The starting design is an 85-residue minibinder against a DUF4263 domain-containing protein from Microcystis, possibly shown here as a single domain.

Target: MTREIQKLDELNVVKLFRDAGGLSHYAELQHVPDHLERPDIIARIDSITIGIEIRNLFNDEKEGSGSRDRKRRGIYESVVKTCSHIHSRRSDKWIDVHLFFSSYRDVDLIARRERKEKIAEMLVKLVEKCDPKIGDYFTLRSEKLWGPDWPEEIDFVRVIRLEGDHPPHWGYSDSFWVGETTDELIQNALDDKERNILKWRDGFDEAWVLLVLDGSVGASTLRPHEQLMNNEYLSSFDRACVMEFDGKSYRELRLRRAKV

Starting design: SKIVFKFREGLLLLNKETGKEIEVDVNLDVTEDGDIFIEITITSDDFPEETFKGAGNFKKSDVEEFLRKHGVDPSYLDDDFFDEL

Predicted structure:
Amino acid sequence: MTREIQKLDELNVVKLFRDAGGLSHYAELQHVPDHLERPDIIARIDSITIGIEIRNLFNDEKEGSGSRDRKRRGIYESVVKTCSHIHSRRSDKWIDVHLFFSSYRDVDLIARRERKEKIAEMLVKLVEKCDPKIGDYFTLRSEKLWGPDWPEEIDFVRVIRLEGDHPPHWGYSDSFWVGETTDELIQNALDDKERNILKWRDGFDEAWVLLVLDGSVGASTLRPHEQLMNNEYLSSFDRACVMEFDGKSYRELRLRRAKV
Amino acid sequence: SKIVFKFREGLLLLNKETGKEIEVDVNLDVTEDGDIFIEITITSDDFPEETFKGAGNFKKSDVEEFLRKHGVDPSYLDDDFFDEL
């Protein structure tokens, strides 16, 4: 992804957070040029200025490296690539689509070129029919009572429409786990940004960090759960949230302050 | 009270036999005090828009009954959001 595309992605992420209610809808947002001392985004609400750092969370690949898992991922990647190829020839809209494959279906059936192409055509046509507007987000699911033509290999599809000049982007979500490593992932991301806050904190009323799940980390890390809601993280930021990349959900992180 | 968890979900359910669509919009907020606010709106060309609203005084079965009344299988929603406390 080019630097310019990355900057647009950051602004869109904060707009999604604002639309979800994480930030006042009256907030004026400004992307900060790379050559300045940061944050990534400046938000202004009346006379209050907020510096916002953005960090994508990635699942470190440690499990699922066996030959069956590599074959499964290769098949999923092939379906996604076919979807991207078909859709990008018909559209220049920035539509982000994530496939969630059924874990209980025989993936060997998708390996056939004919079936893969049929699934891809069905999914692209469905997304085109939806014709999402900027800021739209939703999940496509089969209505079993109404029609059986949904590809059974797909559990559901998440769709978001982003602002910007960018072709459609297709991805998939794989199986992953949550728990202790999830807390380490969050804390490591906060620690990585901790060094940056010293460069710019004094210029702003508040310093926030927004952690974004890119589909490789399970959305279950966002669900309120007694243990997860009580977890505390060490940070010098005034506020930290984790949000799904499509703005479907976010969770406020409890922070224990580090000395500034 | 401060919102510590927010969930929103738009479902588009497609009837392949008729070409008709049902739109289900779900919004759920959980505060730091544990209060839950839910709003579910169902939209279709075949009937007037209807909304279910709950503010800590509803049961999961009330939401399920509302969905079934409009031909929506409750299993299409993420069951875990009903377990928020």

The binder lays its first strand across the target, making backbone hydrogen bonds with the target's Glu252, Tyr250, Lys248 and Thr139. All structures and effects on binding are computed, not measured, with each verdict reflecting how a structure prediction model rates the interface.

## Round 1

What does Leu12Val do to the binder?

It is expected to reduce affinity sharply. In the first strand, Leu12 bonds to the backbone of target Thr139 and rests against Leu140. The variant has no reliable pose, perhaps because valine is shorter and branches nearer the backbone. Leucine stays.

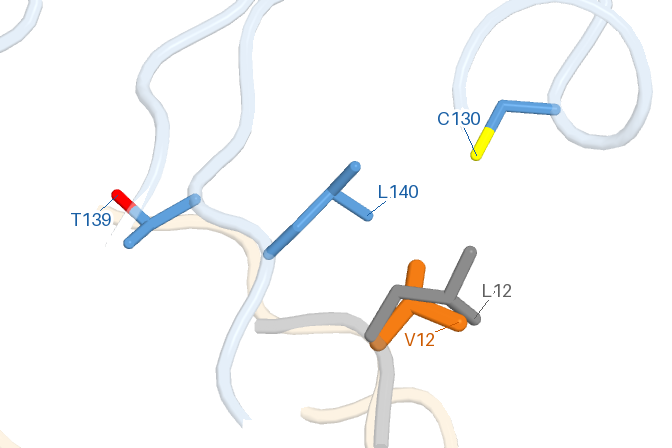
Leu12Val overlaid on the earlier pose, with the old side chain gray, the new one orange, and target Cys130, Thr139 and Leu140 blue. Dashes in these pictures mark polar contacts in a single prediction; the text goes by what most predictions agree on, which may be fewer bonds.

## Round 2

How do Leu14Ser, Glu17Arg and Glu21Asn fare together?

The trio is expected to reduce affinity. The original residues only graze the target, around its Lys129 and Trp146, yet the variant cannot be placed confidently. Such faint contacts do not explain the loss, and the set is dropped.

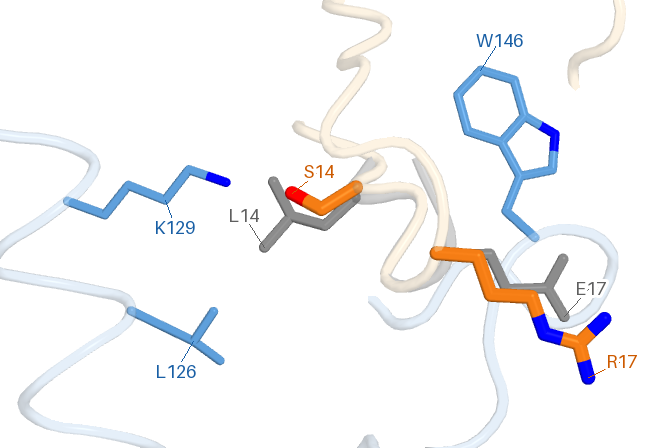
Leu14Ser and Glu17Arg overlaid on the earlier pose, near target Leu126, Lys129 and Trp146.

## Round 3

What follows from Phe5Glu with Asp78Glu?

A large drop in affinity is expected. Phe5 nestles against target Leu222, Arg223, Pro224 and Ser249, while the binder's loop residue Asp78 forms a salt bridge with Arg223. No dependable pose remains. Trading a packed ring for a charge is a plausible cause, though the mutations are not separated. Neither is kept.

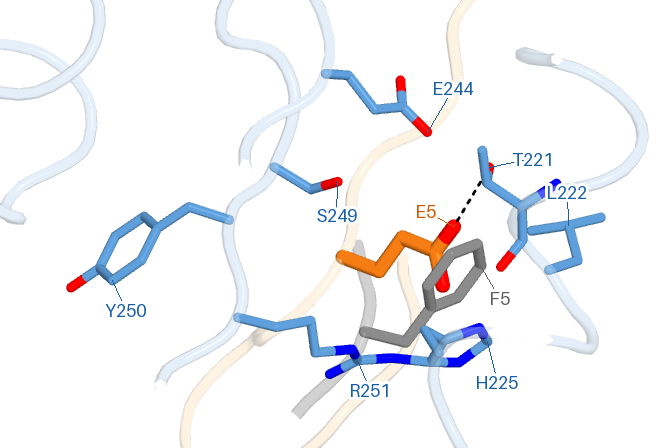
Phe5Glu near target Leu222, His225, Glu244 and Ser249.

## Round 4

And Phe5Tyr alone?

This mutation is expected to enhance affinity. Tyrosine keeps the ring's partners and also reaches target Arg251, probably helped by its added hydroxyl. Elsewhere, binder Leu12 gains target Phe138, while binder Asp78 loses its salt bridge. Tyr5 enters the working design.

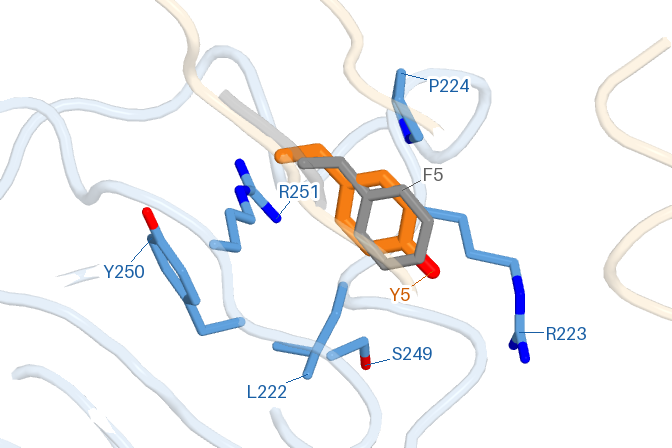
Phe5Tyr among target Leu222, Arg223, Pro224, Ser249 and Arg251.

## Round 5

What happens with Lys6Gly, Glu9Asp and Gly10Asn, all in the first strand?

Together they are expected to enhance affinity. Gly6 gives up lysine's packing on target Gly21 and Tyr250 but retains the backbone bond to Tyr250. Where Glu9 only brushes target Tyr137, Asp9 hydrogen-bonds to Thr139 and forms salt bridges with Arg158 and Lys248. Asn10 keeps the backbone bond to target Thr139 and adds packing on Phe138. No single mutation can be credited, and all carry forward.

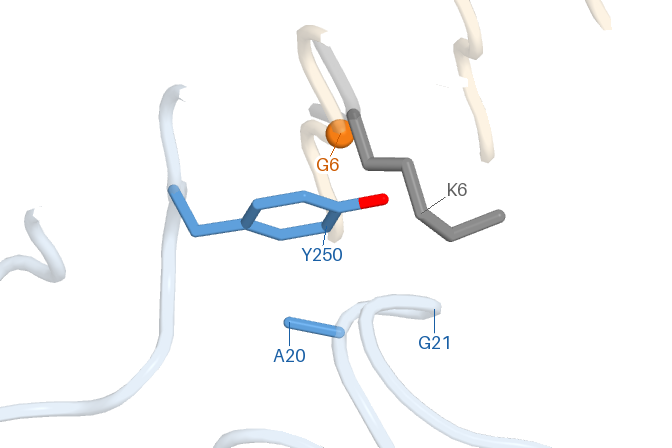
Lys6Gly beside target Ala20, Gly21 and Tyr250.

## Round 6

Where does Asp9Trp lead?

Affinity is expected to fall steeply. Asp9's bonds to target Thr139, Arg158 and Lys248 give way to an uncertain pose. A bulky, uncharged ring probably suits this polar, positive site poorly. Aspartate remains.

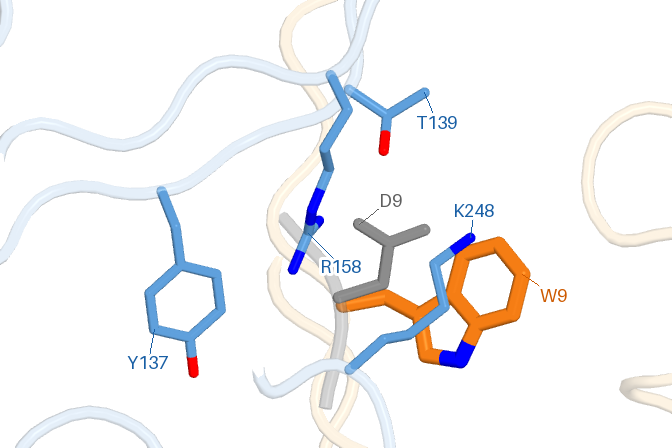
Asp9Trp overlaid on the earlier pose, near target Tyr137, Thr139, Arg158 and Lys248.

## Round 7

What is the effect of Lys2Asn, Tyr5Trp and Glu17Tyr?

The combination is expected to reduce affinity greatly. Asn2 loses lysine's salt bridge and packing with target Glu252. Trp5 meets target Arg251 as tyrosine does, and the loop's Tyr17 gains only a glancing contact with target Leu145. The lost charge pair may matter, but it is not tested alone. The set is discarded.

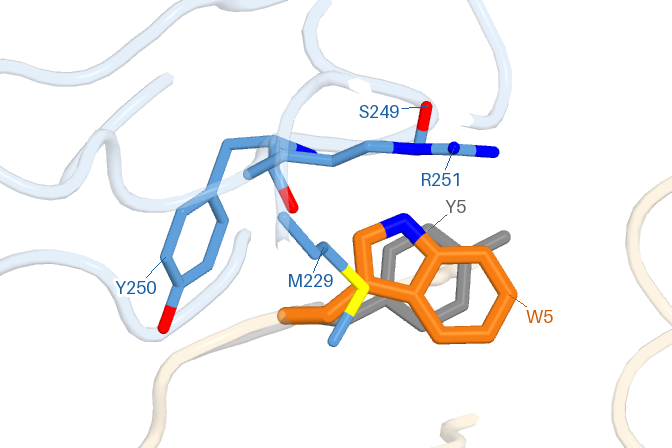
Tyr5Trp near target Met229, Ser249, Tyr250 and Arg251.

## Round 8

How does the design respond to Phe7Trp and Asp29Lys?

Enhanced affinity is expected. Phe7 lies against target Lys248, and the broader tryptophan also covers Ser249. Binder Arg8 gains contacts with target Asp19, Gly247 and Lys248, although binder Lys16 loses a salt bridge to target Asp149. Position 29, in the second strand, has no lasting target contact either way. The larger ring may help, but credit belongs to the pair, and both are kept.

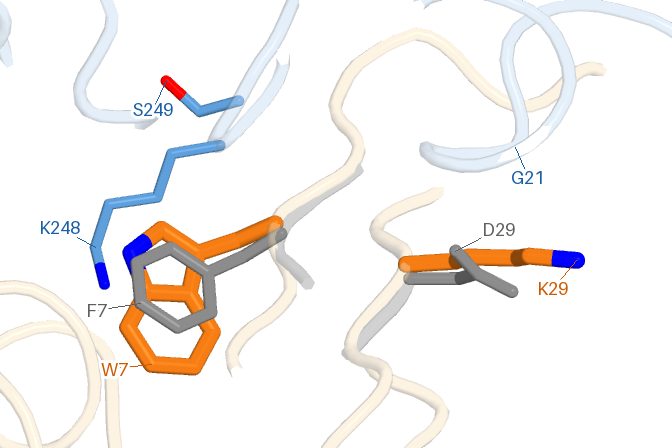
Phe7Trp and Asp29Lys, with target Gly21, Lys248 and Ser249.

## Round 9

What about Asp25Ser, in the second strand?

It is expected to enhance affinity. Neither residue touches the target consistently, and binder Arg8 even loses its packing on target Lys248, so the contacts leave the gain unexplained. Ser25 joins the working design.

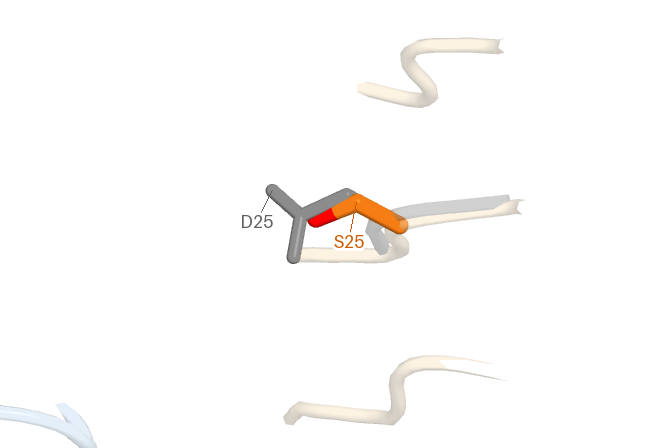
Asp25Ser, with no target residue close enough to draw.

## Round 10

What does Tyr5Lys bring?

Reduced affinity is expected. Lysine forms a salt bridge with target Glu226 and still touches Arg251, but gives up packing on Leu222, Arg223, Pro224 and Ser249. It also puts a positive charge beside Arg251. The new bridge apparently cannot repay those costs, so tyrosine stays.

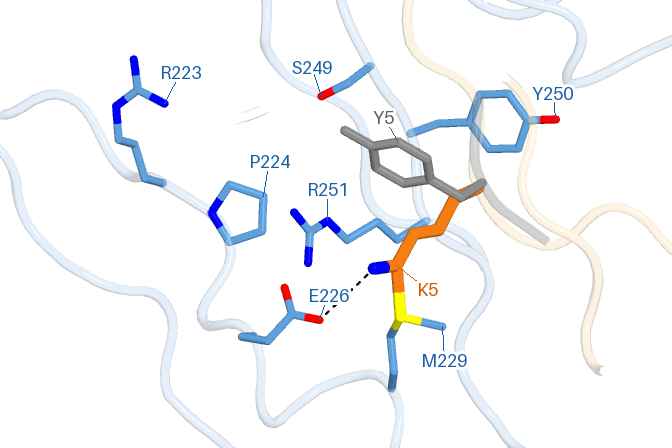
Tyr5Lys near target Arg223, Pro224, Glu226 and Arg251.

## Round 11

How do Arg8Asp and Leu11Asp turn out?

They are expected to reduce affinity severely. Arg8 lies against target Asp19, Ala20 and Tyr137 and bonds to the Gly247 backbone, while Leu11 leans on target Thr139 and Arg141. The variant finds no convincing pose. Short acids probably cannot replace that packing, and Asp8 might repel target Asp19. Both are set aside.

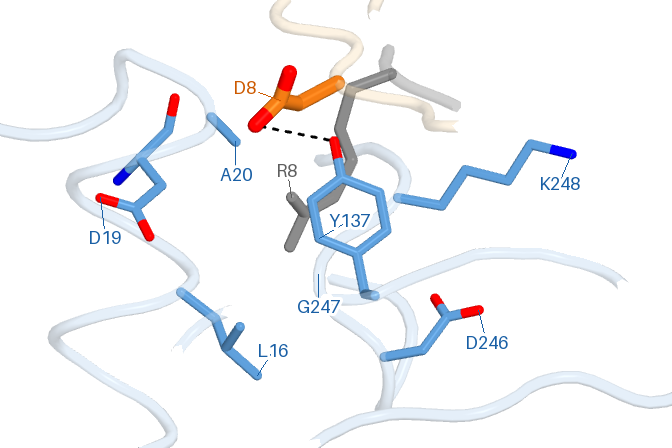
Arg8Asp near target Asp19, Ala20, Tyr137 and Gly247.

## Round 12

What comes of lengthening a side chain with Asn10Gln?

The expected result is lower affinity. Glutamine preserves the packing on target Tyr137 and Phe138 and the backbone bond to Thr139, but loses asparagine's hydrogen bond to the Tyr137 backbone. The extra carbon likely misplaces the amide. Asn10 is retained.

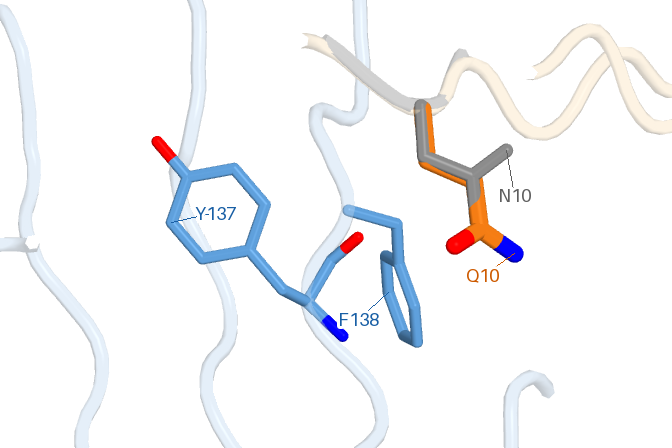
Asn10Gln beside target Tyr137 and Phe138.

## Round 13

What do Gly6Tyr and Leu13Val do?

This pair is expected to reduce affinity substantially. Tyr6 keeps the backbone bond to target Tyr250 and adds packing there and on Ala20, while Val13 touches target Leu145 as leucine does. However, binder Leu12 loses its hold on target Thr139 and Leu140. Either mutation could be disturbing the strand, and neither is adopted.

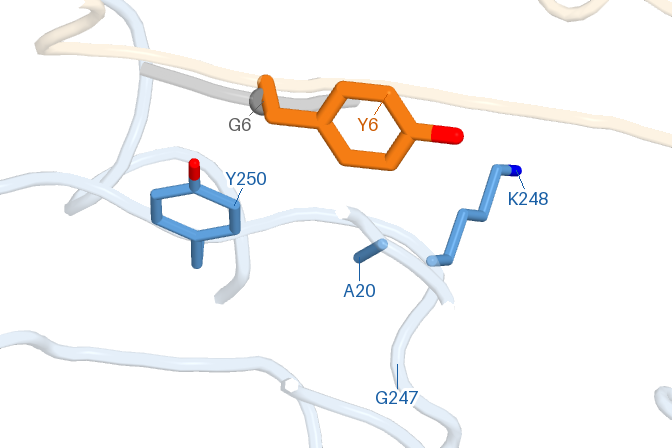
Gly6Tyr near target Ala20, Gly247, Lys248 and Tyr250.

## Round 14

What results from Leu12Ile with Glu21Tyr?

Much weaker affinity is expected, and the pose shifts. Ile12 leaves target Phe138, Thr139 and Leu140 and only skims Asp96, Ile160 and Leu162. Unlike the glutamate, Tyr21 in the second strand engages the target, at Trp94, Leu162 and the Glu163 backbone. Isoleucine branches early like valine, hinting that position 12 needs leucine's shape, though Tyr21 may also drive the shift. The working design is unchanged.

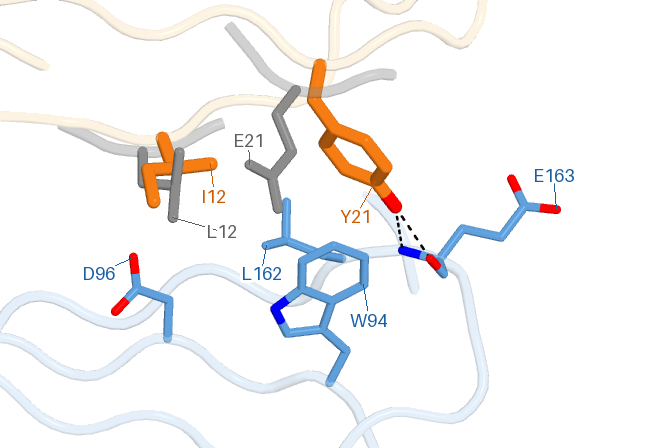
Leu12Ile and Glu21Tyr, with the old binder overlaid on the new pose, near target Trp94, Asp96, Leu162 and Glu163.

## Round 15

How do Lys2Arg, Arg8Met and Leu11Ile compare with the working design?

They are expected to reduce affinity markedly. Arg2 keeps the salt bridge to target Glu252 but approaches the like-charged Arg239. Met8 still rests on target Asp19 and Ala20 but loses Tyr137 and the Gly247 hydrogen bond, which its side chain cannot donate. Ile11 loosens leucine's contact with target Thr139 and Arg141. Any of these could contribute, and none is kept.

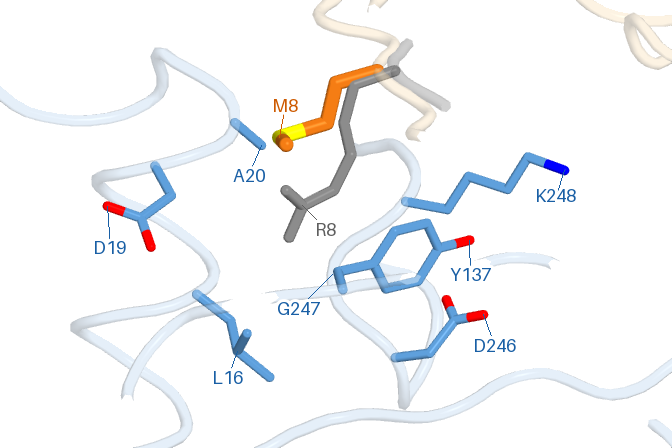
Arg8Met near target Asp19, Ala20, Tyr137 and Gly247.

## What the predictions favor

The best design comes from round 9. It carries Phe5Tyr, Lys6Gly, Phe7Trp, Glu9Asp, Gly10Asn, Asp25Ser and Asp29Lys, and is predicted to bind far better than the start, with a confidently modelled interface.

Final design: SKIVYGWRDNLLLLNKETGKEIEVSVNLKVTEDGDIFIEITITSDDFPEETFKGAGNFKKSDVEEFLRKHGVDPSYLDDDFFDEL

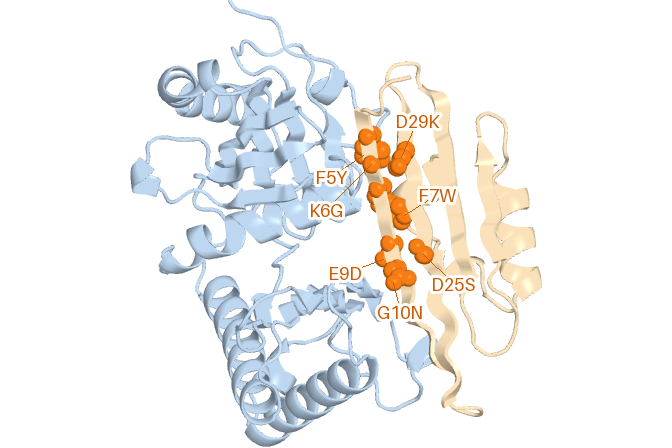
The final complex, with the target pale blue, the binder pale orange, and side chains that differ from the start as orange spheres.

The predictions favor a binder whose first strand pairs with the target's backbone at Glu252, Tyr250, Lys248 and Thr139. Single mutations give the clearest guidance on side chains. Binder position 5 favors tyrosine against target Leu222 to Pro224, Ser249 and Arg251. Position 9 favors a small acid near target Thr139 and Lys248, position 10 a short amide reaching the target's Tyr137 backbone, and position 12 leucine against target Phe138 and Leu140. Serine is preferred to aspartate at 25, for unclear reasons.

Combined mutations lend weaker support to binder Lys2 opposite target Glu252, Gly6 beside target Tyr250, Trp7 over target Lys248 and Ser249, Arg8 near target Asp19 and Gly247, and Leu11 on target Thr139 and Arg141. The predictions discourage charge at binder position 5, a large ring at 9, a longer amide at 10, early branching at 12, and new contacts gained at the expense of the strand's backbone pairing.